# Side-chain substitutions in a nanobody against a bacterial glutaredoxin

A surface that intermingles greasy and charged side chains poses a chemical problem: a binder must cover the nonpolar groups without stripping water from charges it cannot satisfy. The site considered here, on a glutaredoxin family protein from a Gammaproteobacteria bacterium, was of this kind, with leucines and aromatic rings lying among aspartates, lysines and an arginine.

Target sequence: MASFWFSSLNKLILLTGKDCPLCDKAKSLFAEIDIGQLKLEELDIYSKRLYLDKYWDKIPVVLLQEKELCWPFESKDILEILDRNIKEI

Starting nanobody (VHH) sequence: QVQLVESGGGSVQAGGSLRLSCAASGYTDSIAFMAWFRQAPGKGDERVAVIFIRSGSTNYADSVKGRFTISQDNAKNTVYLQMNSLKPEDTALYYCASGTPPHSEYRSINWGQGTQVTVSS

Folding the sequences together gives this model.
């Protein structure tokens, strides 16, 4: 299970870092979609060792509760994880 | 692999300064970032500063902004942490990390052993 930070019920987390062109591309995918009542939070993996150890080579990563969506992904994959979350609430 | 060796730690009075070094050796051509973390007793690891090697971009923890400066000497594959206006709260084991870009063909993340900094009041 992800830490409390990663598993917040109302947060959609994008794991990112500076100097990451794929992270910029992931951010642009979010501009194409409606995330409803969720709040998108960007989390800098370089800010904590735990994040860096787990995700240093995987960013960008989308987290919603206990679900991980790792690159590569498209807007449709984000929407699918959002739709599953809505049905589970 | 990349080996990281820290140096420059020691004991200093509050208000003093220290300069830490982190020297990288081995397969250093692919290093994308170098960072300083610190661990104080009873606390989790805290990122202090990071520098992205090609761009020179930096980022700092709020607790050290204006007091600490990360810099690089690419000819020596070394980064430095200049620590000024030191406080007892800065007492910690300081260690560095380096890694390759995400999704790169050669992938590694490496951690140094650390150098102790002790700031007395």
């Amino acid at each position: 299970m992800a830490s409390f930070w990663f598993s917040s019920l109302n947060k959609l987390i994008l794991l990112t870092g500076k100097d990451c062109p794929l992270c910029d591309k992931a951010k642009s995918l979010f501009a194409e979609i409606d995330i409803g009542q969720l709040k998108l939070e960007e989390l800098d993996i370089y800010s904590k060792r735990l994040y860096l150890d787990k995700y240093w080579d995987k960013i960008p990563v989308v987290l919603l509760q206990e679900k991980e969506l790792c690159w590569p992904f498209e807007s449709k994959d984000i929407l699918e994880i959002l739709d599953r979350n809505i049905k589970e609430i | 692999q990349v080996q990281l060796v820290e140096s420059g730690g020691g004991s200093v009075q509050a208000g003093g300064s220290l300069r830490l070094s982190c020297a990288a050796s081995g397969y250093t051509d692919s290093i994308a970032f170098m960072a300083w973390f610190r661990q104080a007793p009873g606390k989790g690891d805290e990122r202090v500063a990071v520098i992205f090697i090609r761009s020179g971009s930096t980022n700092y923890a709020d607790s050290v902004k204006g007091r600490f400066t990360i810099s690089q000497d690419n000819a020596k594959n070394t980064v430095y942490l200049q620590m000024n206006s030191l406080k007892p709260e800065d007492t910690a084991l300081y260690y560095c990390a380096s890694g390759t870009p995400p999704h790169s063909e050669y992938r590694s993340i490496n951690w140094g052993q650390g150098t102790q900094v002790t700031v007395s009041s």

All structures and binding effects described here were computed, and none was tested by experiment. Residues are numbered sequentially along each chain, rather than by an antibody convention.

The starting nanobody met the target with its three complementarity-determining loops (CDRs) and part of its framework. CDR1 lay against the target's Tyr46 and Leu52, CDR2 against Lys18 and Asp19, and CDR3 along the loop from Trp56 to Ile59, while framework residues surrounded Arg49. Each mutant was compared with the parent sequence, meaning the best design up to that point.

1. F33I, in CDR1, was predicted to be severely damaging. The binder's Phe33 had rested against the target's Tyr46 and Leu52, whereas the isoleucine mutant could not be placed reliably on the target. Both side chains are hydrophobic, so the loss suggested a need for the reach or flat face of the ring.

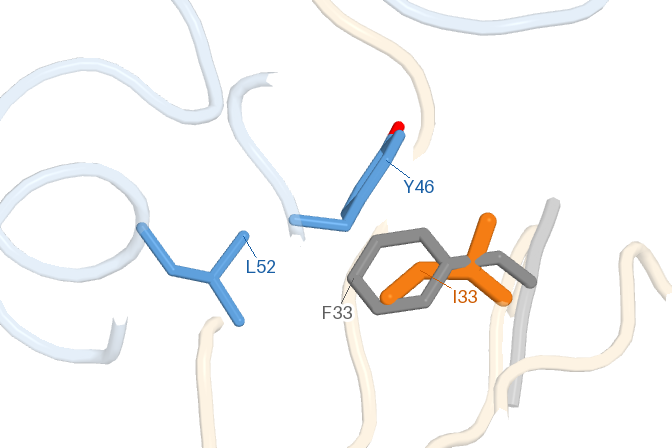
F33I beside the target's Tyr46 and Leu52, with the old side chain in gray, the new one in orange and target residues in blue. In every panel, a dashed line is a polar contact in that particular model; the text counts only contacts that most of the models share.

2. T100V, in CDR3, was inferior by the score. Thr100 had only grazed the target's Trp56, yet with valine the model found no convincing binding position. That slight contact did not explain the result. Valine resembles threonine in shape but lacks its hydroxyl, which may have helped to organize the loop.

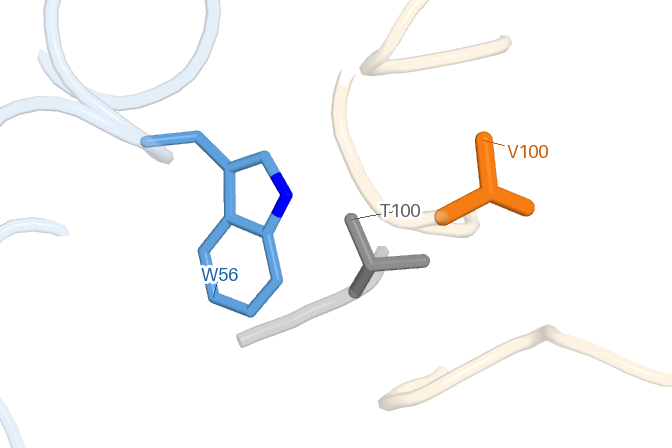
T100V near the target's Trp56.

3. R107G, also in CDR3, gave a predicted gain. Arg107 had lain against the target's Trp56 and Asp57, forming a salt bridge with the latter; glycine merely brushed Trp56. The binder's His103 gained a backbone hydrogen bond to Asp57, although three framework packing contacts lapsed. Exposed salt bridges often yield little net energy, and glycine may have let the loop settle more comfortably. This mutant became the parent sequence.

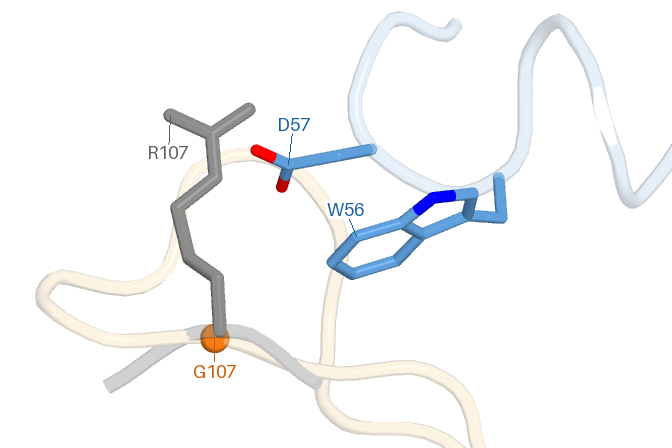
R107G with the target's Trp56 and Asp57.

4. I109E was predicted to diminish binding sharply. In CDR3, Ile109 had packed against the target's Leu52 and Trp56, and no dependable complex emerged with glutamate. A carboxylate was probably costly to bury on this nonpolar patch, particularly beside the target's negatively charged Asp53.

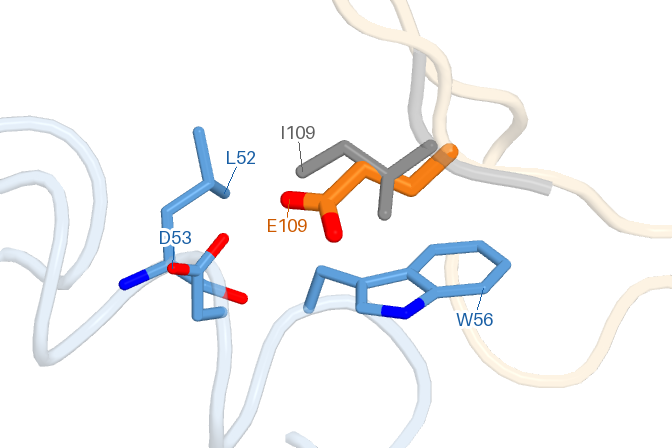
I109E with the target's Leu52, Asp53 and Trp56.

5. P102G brought a large predicted loss. Pro102, in CDR3, had nestled against the target's Asp57 and Ile59, but the placement of the glycine mutant was uncertain. Proline supplies both a nonpolar surface and a restrained backbone. Glycine removed the two together, so either could have mattered.

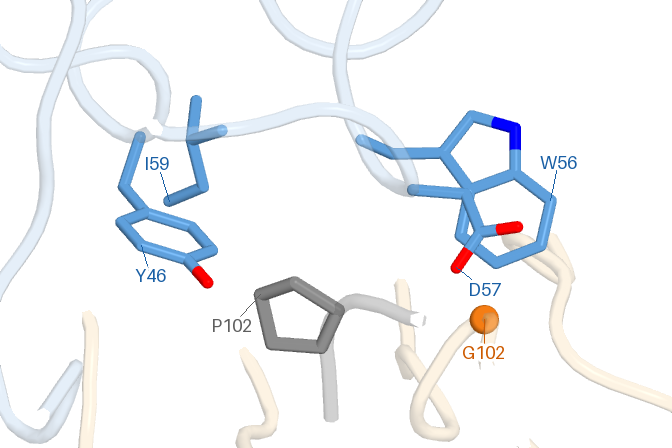
The P102G mutant laid onto the parent's pose, with the target's Tyr46, Trp56, Asp57 and Ile59.

6. S108F, in CDR3, was inferior to the parent sequence by the score. Like the serine, the phenylalanine scarcely reached the target's Trp56, so its bulk bought no new packing. Elsewhere, the binder's Arg47 gained a salt bridge to the target's Asp44, but hydrogen bonds from Thr58 to the target's Lys18 and from Tyr95 to its Arg49 disappeared. The ring may have disturbed the fit indirectly.

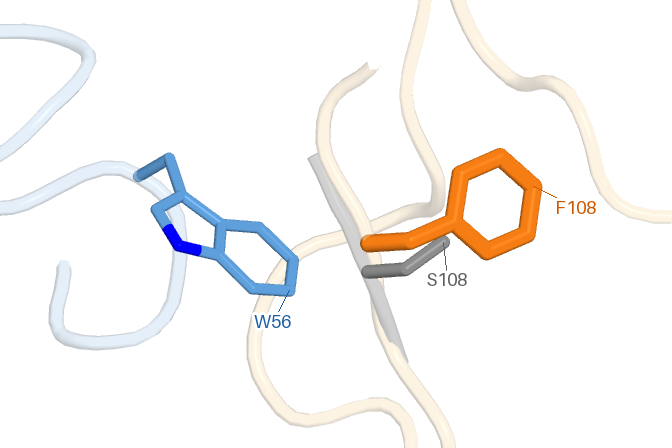
S108F near the target's Trp56.

7. T100V, now made in the parent carrying R107G, produced a predicted loss. In place of threonine's glancing contact, Val100 made a backbone hydrogen bond to the target's Trp56. However, the binder's Asp45 lost its salt bridge to the target's Arg49, and Phe52 and Ser55 lost their contacts with the target's Asp19. One local bond apparently did not compensate for these distant losses.

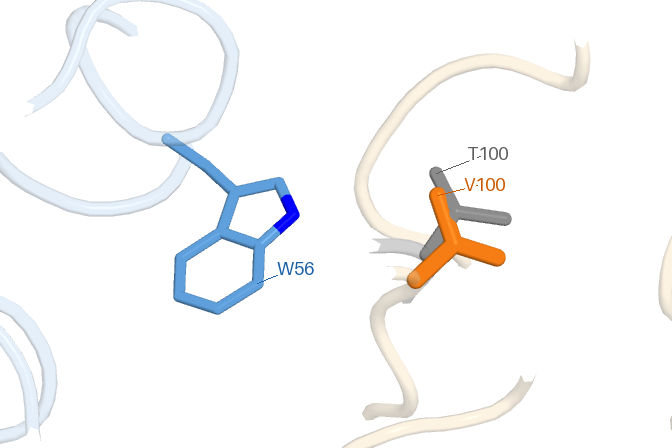
T100V in the R107G background, with the target's Trp56.

8. H103F was predicted to be highly damaging. This CDR3 histidine had packed against the target's Leu22, Lys58 and Trp71 and made hydrogen bonds to Asp57 and to the backbone of Lys58 and Ile59. With phenylalanine, the binding arrangement became unreliable. The substitution preserved an aromatic ring but removed its nitrogens, probably leaving target backbone groups without partners.

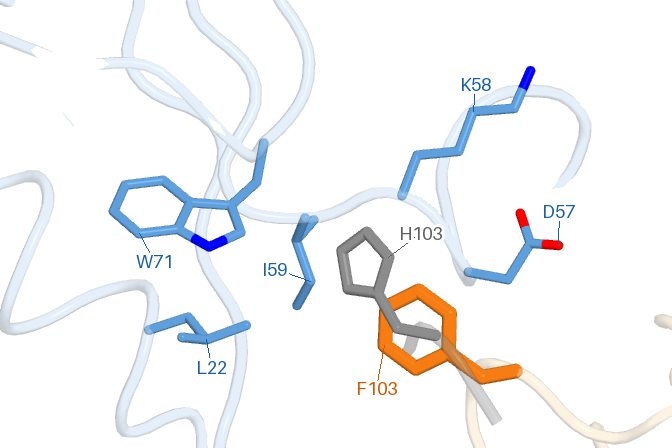
H103F among the target's Leu22, Asp57, Lys58, Ile59 and Trp71.

9. I109Y was predicted to boost binding greatly. Tyrosine retained isoleucine's packing against the target's Leu52 and Trp56, and added both packing and a hydrogen bond with Asp53. A nonpolar ring tipped with a hydroxyl appeared well matched to a greasy patch with an acidic rim. Although the binder's Thr58 lost its bond to the target's Lys18, and Trp111 its contact with Leu52, the substitution was carried forward alongside R107G.

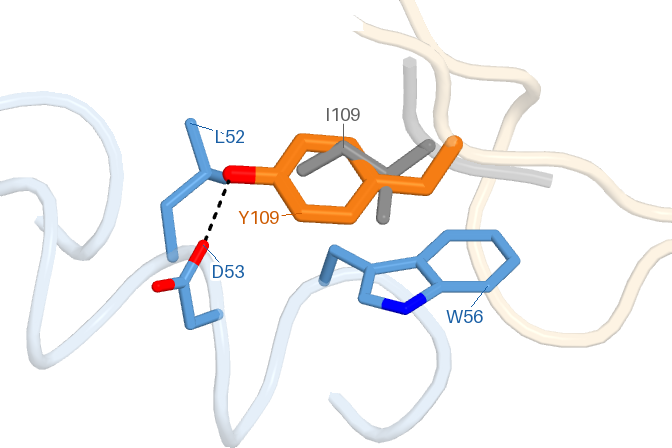
I109Y with the target's Leu52, Asp53 and Trp56.

10. F33L was far inferior by the score. The phenylalanine had spanned the target's Tyr46 and Leu52, and the leucine mutant yielded no trustworthy pose. Leucine branches farther from the backbone than isoleucine does, so their shared result pointed to the missing ring more than to the position of the branch.

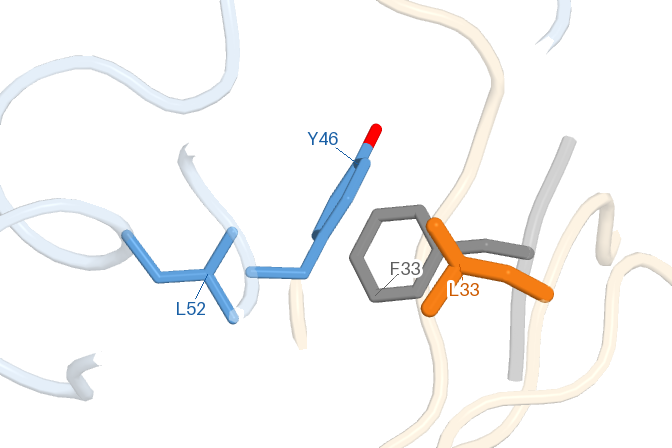
F33L beside the target's Tyr46 and Leu52.

11. Y109T led to a steep predicted loss. Tyr109 had engaged the target's Leu52, Asp53 and Trp56, whereas the model could not position the threonine mutant with confidence. Threonine also carries a hydroxyl, but was presumably too short to cover the patch or reach Asp53.

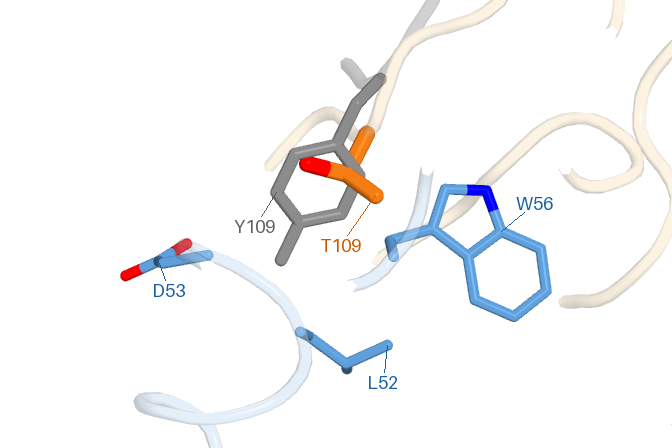
Y109T with the target's Leu52, Asp53 and Trp56.

12. S55T, in CDR2, was predicted to be tolerated, with essentially no change. Serine's hydrogen bond to the target's Asp19 gave way to a faint contact, and the binder's Ser57 no longer packed on Lys18. Meanwhile, the binder's Arg54 formed a salt bridge with Asp19, and Thr58 and Asn59 bonded to Lys18. These exchanges seemed to cancel, and the parent sequence was kept.

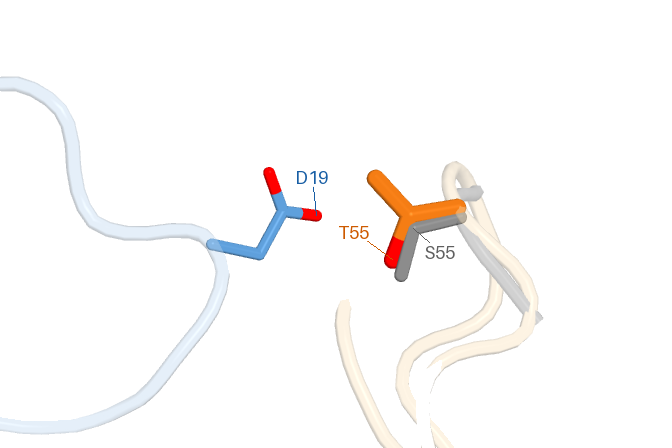
S55T beside the target's Asp19.

13. Y109W was predicted to diminish binding markedly. Tyrosine had fitted against the target's Leu52 and Trp56 while bonding to Asp53; tryptophan left the complex poorly defined. Its broader ring may have crowded the site, and its ring nitrogen could not occupy the position of tyrosine's hydroxyl. Aromatic character alone was evidently insufficient.

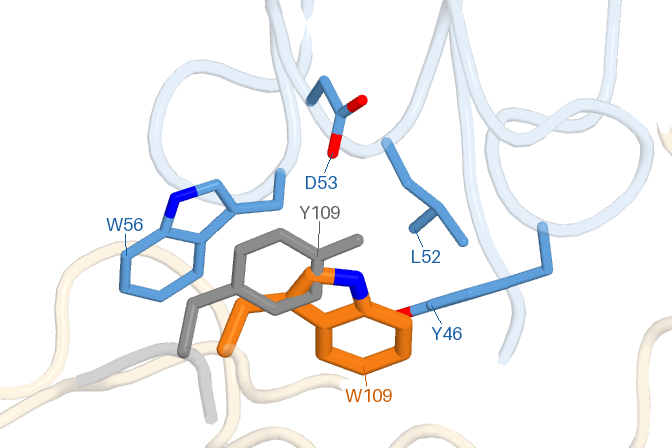
Y109W with the target's Tyr46, Leu52, Asp53 and Trp56.

14. A32H, in CDR1, was predicted to be advantageous. Alanine had made no persistent contact with the target, but histidine packed against Asp19 and formed a hydrogen bond to Tyr46. The longer, polar side chain seemed to recruit an unused position without displacing other contacts. It joined R107G and I109Y in the parent sequence.

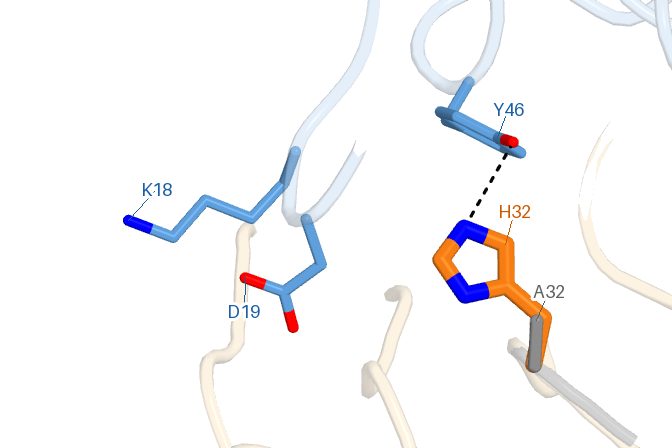
A32H with the target's Lys18, Asp19 and Tyr46.

15. S108G was about level with the parent sequence by the score. Serine and glycine both only skimmed the target's Trp56, and no other contacts changed. Together with S108F, this suggested that the side chain contributed little, although bulk was unwelcome. Serine was retained.

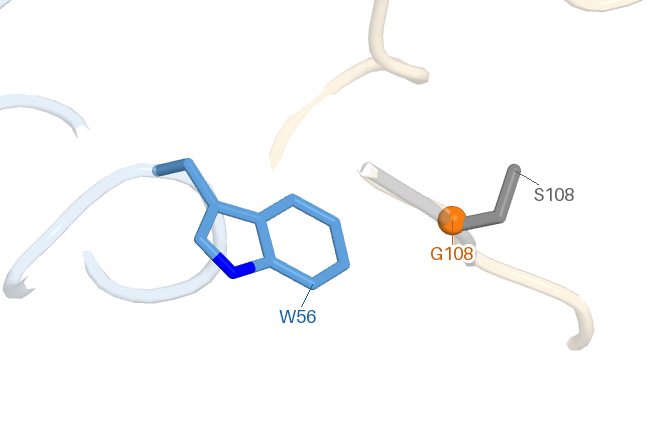
S108G near the target's Trp56.

16. F33L, made this time alongside His32, incurred a heavy predicted loss. Leucine kept phenylalanine's contact with the target's Tyr46 but did not reach Leu52. The binder's Phe52 gained packing on Asp19, but His32 and Arg47 lost their hydrogen bonds to Tyr46, and Tyr95 lost its bond to Arg49. The phenyl ring thus appeared both to bridge two target residues and to support the surrounding polar contacts.

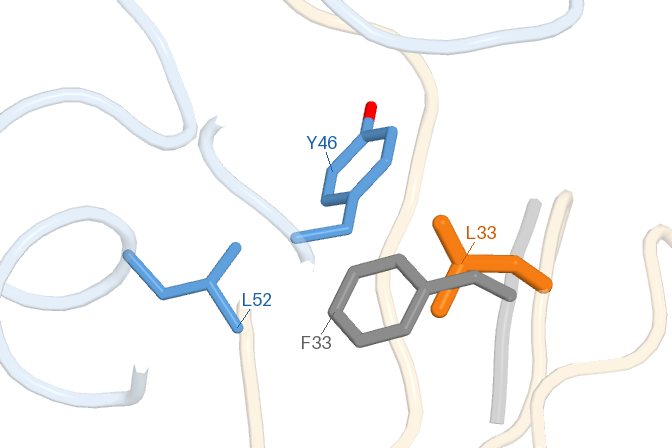
F33L in the background containing His32, with the target's Tyr46 and Leu52.

The best design overall was A32H/R107G/I109Y. It was far superior to the starting nanobody by the score, and its interface was modeled with confidence.

Final sequence: QVQLVESGGGSVQAGGSLRLSCAASGYTDSIHFMAWFRQAPGKGDERVAVIFIRSGSTNYADSVKGRFTISQDNAKNTVYLQMNSLKPEDTALYYCASGTPPHSEYGSYNWGQGTQVTVSS

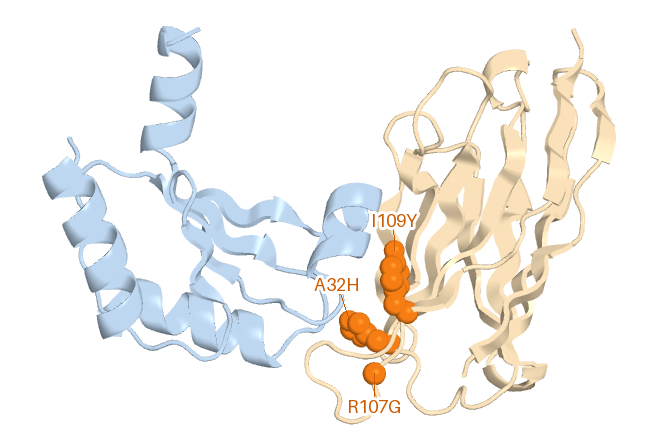
The final complex, with the target in pale blue, the binder in pale orange and the side chains changed by A32H/R107G/I109Y as orange spheres.

Against this target, the predictions favored rings whose shape and polarity matched their surroundings. The binder needed phenylalanine at 33 to span the target's Tyr46 and Leu52, and did best with tyrosine at 109 to cover Leu52 and Trp56 while bonding to Asp53. Proline at 102 and histidine at 103 held the target's loop from Asp57 to Ile59, and histidine at 32 added contacts with Asp19 and Tyr46. The framework residues Phe37, Asp45, Tyr95 and Trp111 surrounded the target's Arg49, although their importance was not probed by substitution.

At the margins, the predictions preferred glycine to arginine at binder position 107, and accepted serine or threonine at 55 and serine or glycine at 108. They argued against aliphatic replacements at 33, valine for threonine at 100, glycine at 102, a purely nonpolar ring at 103, bulk at 108, and an acidic, short polar or oversized side chain at 109.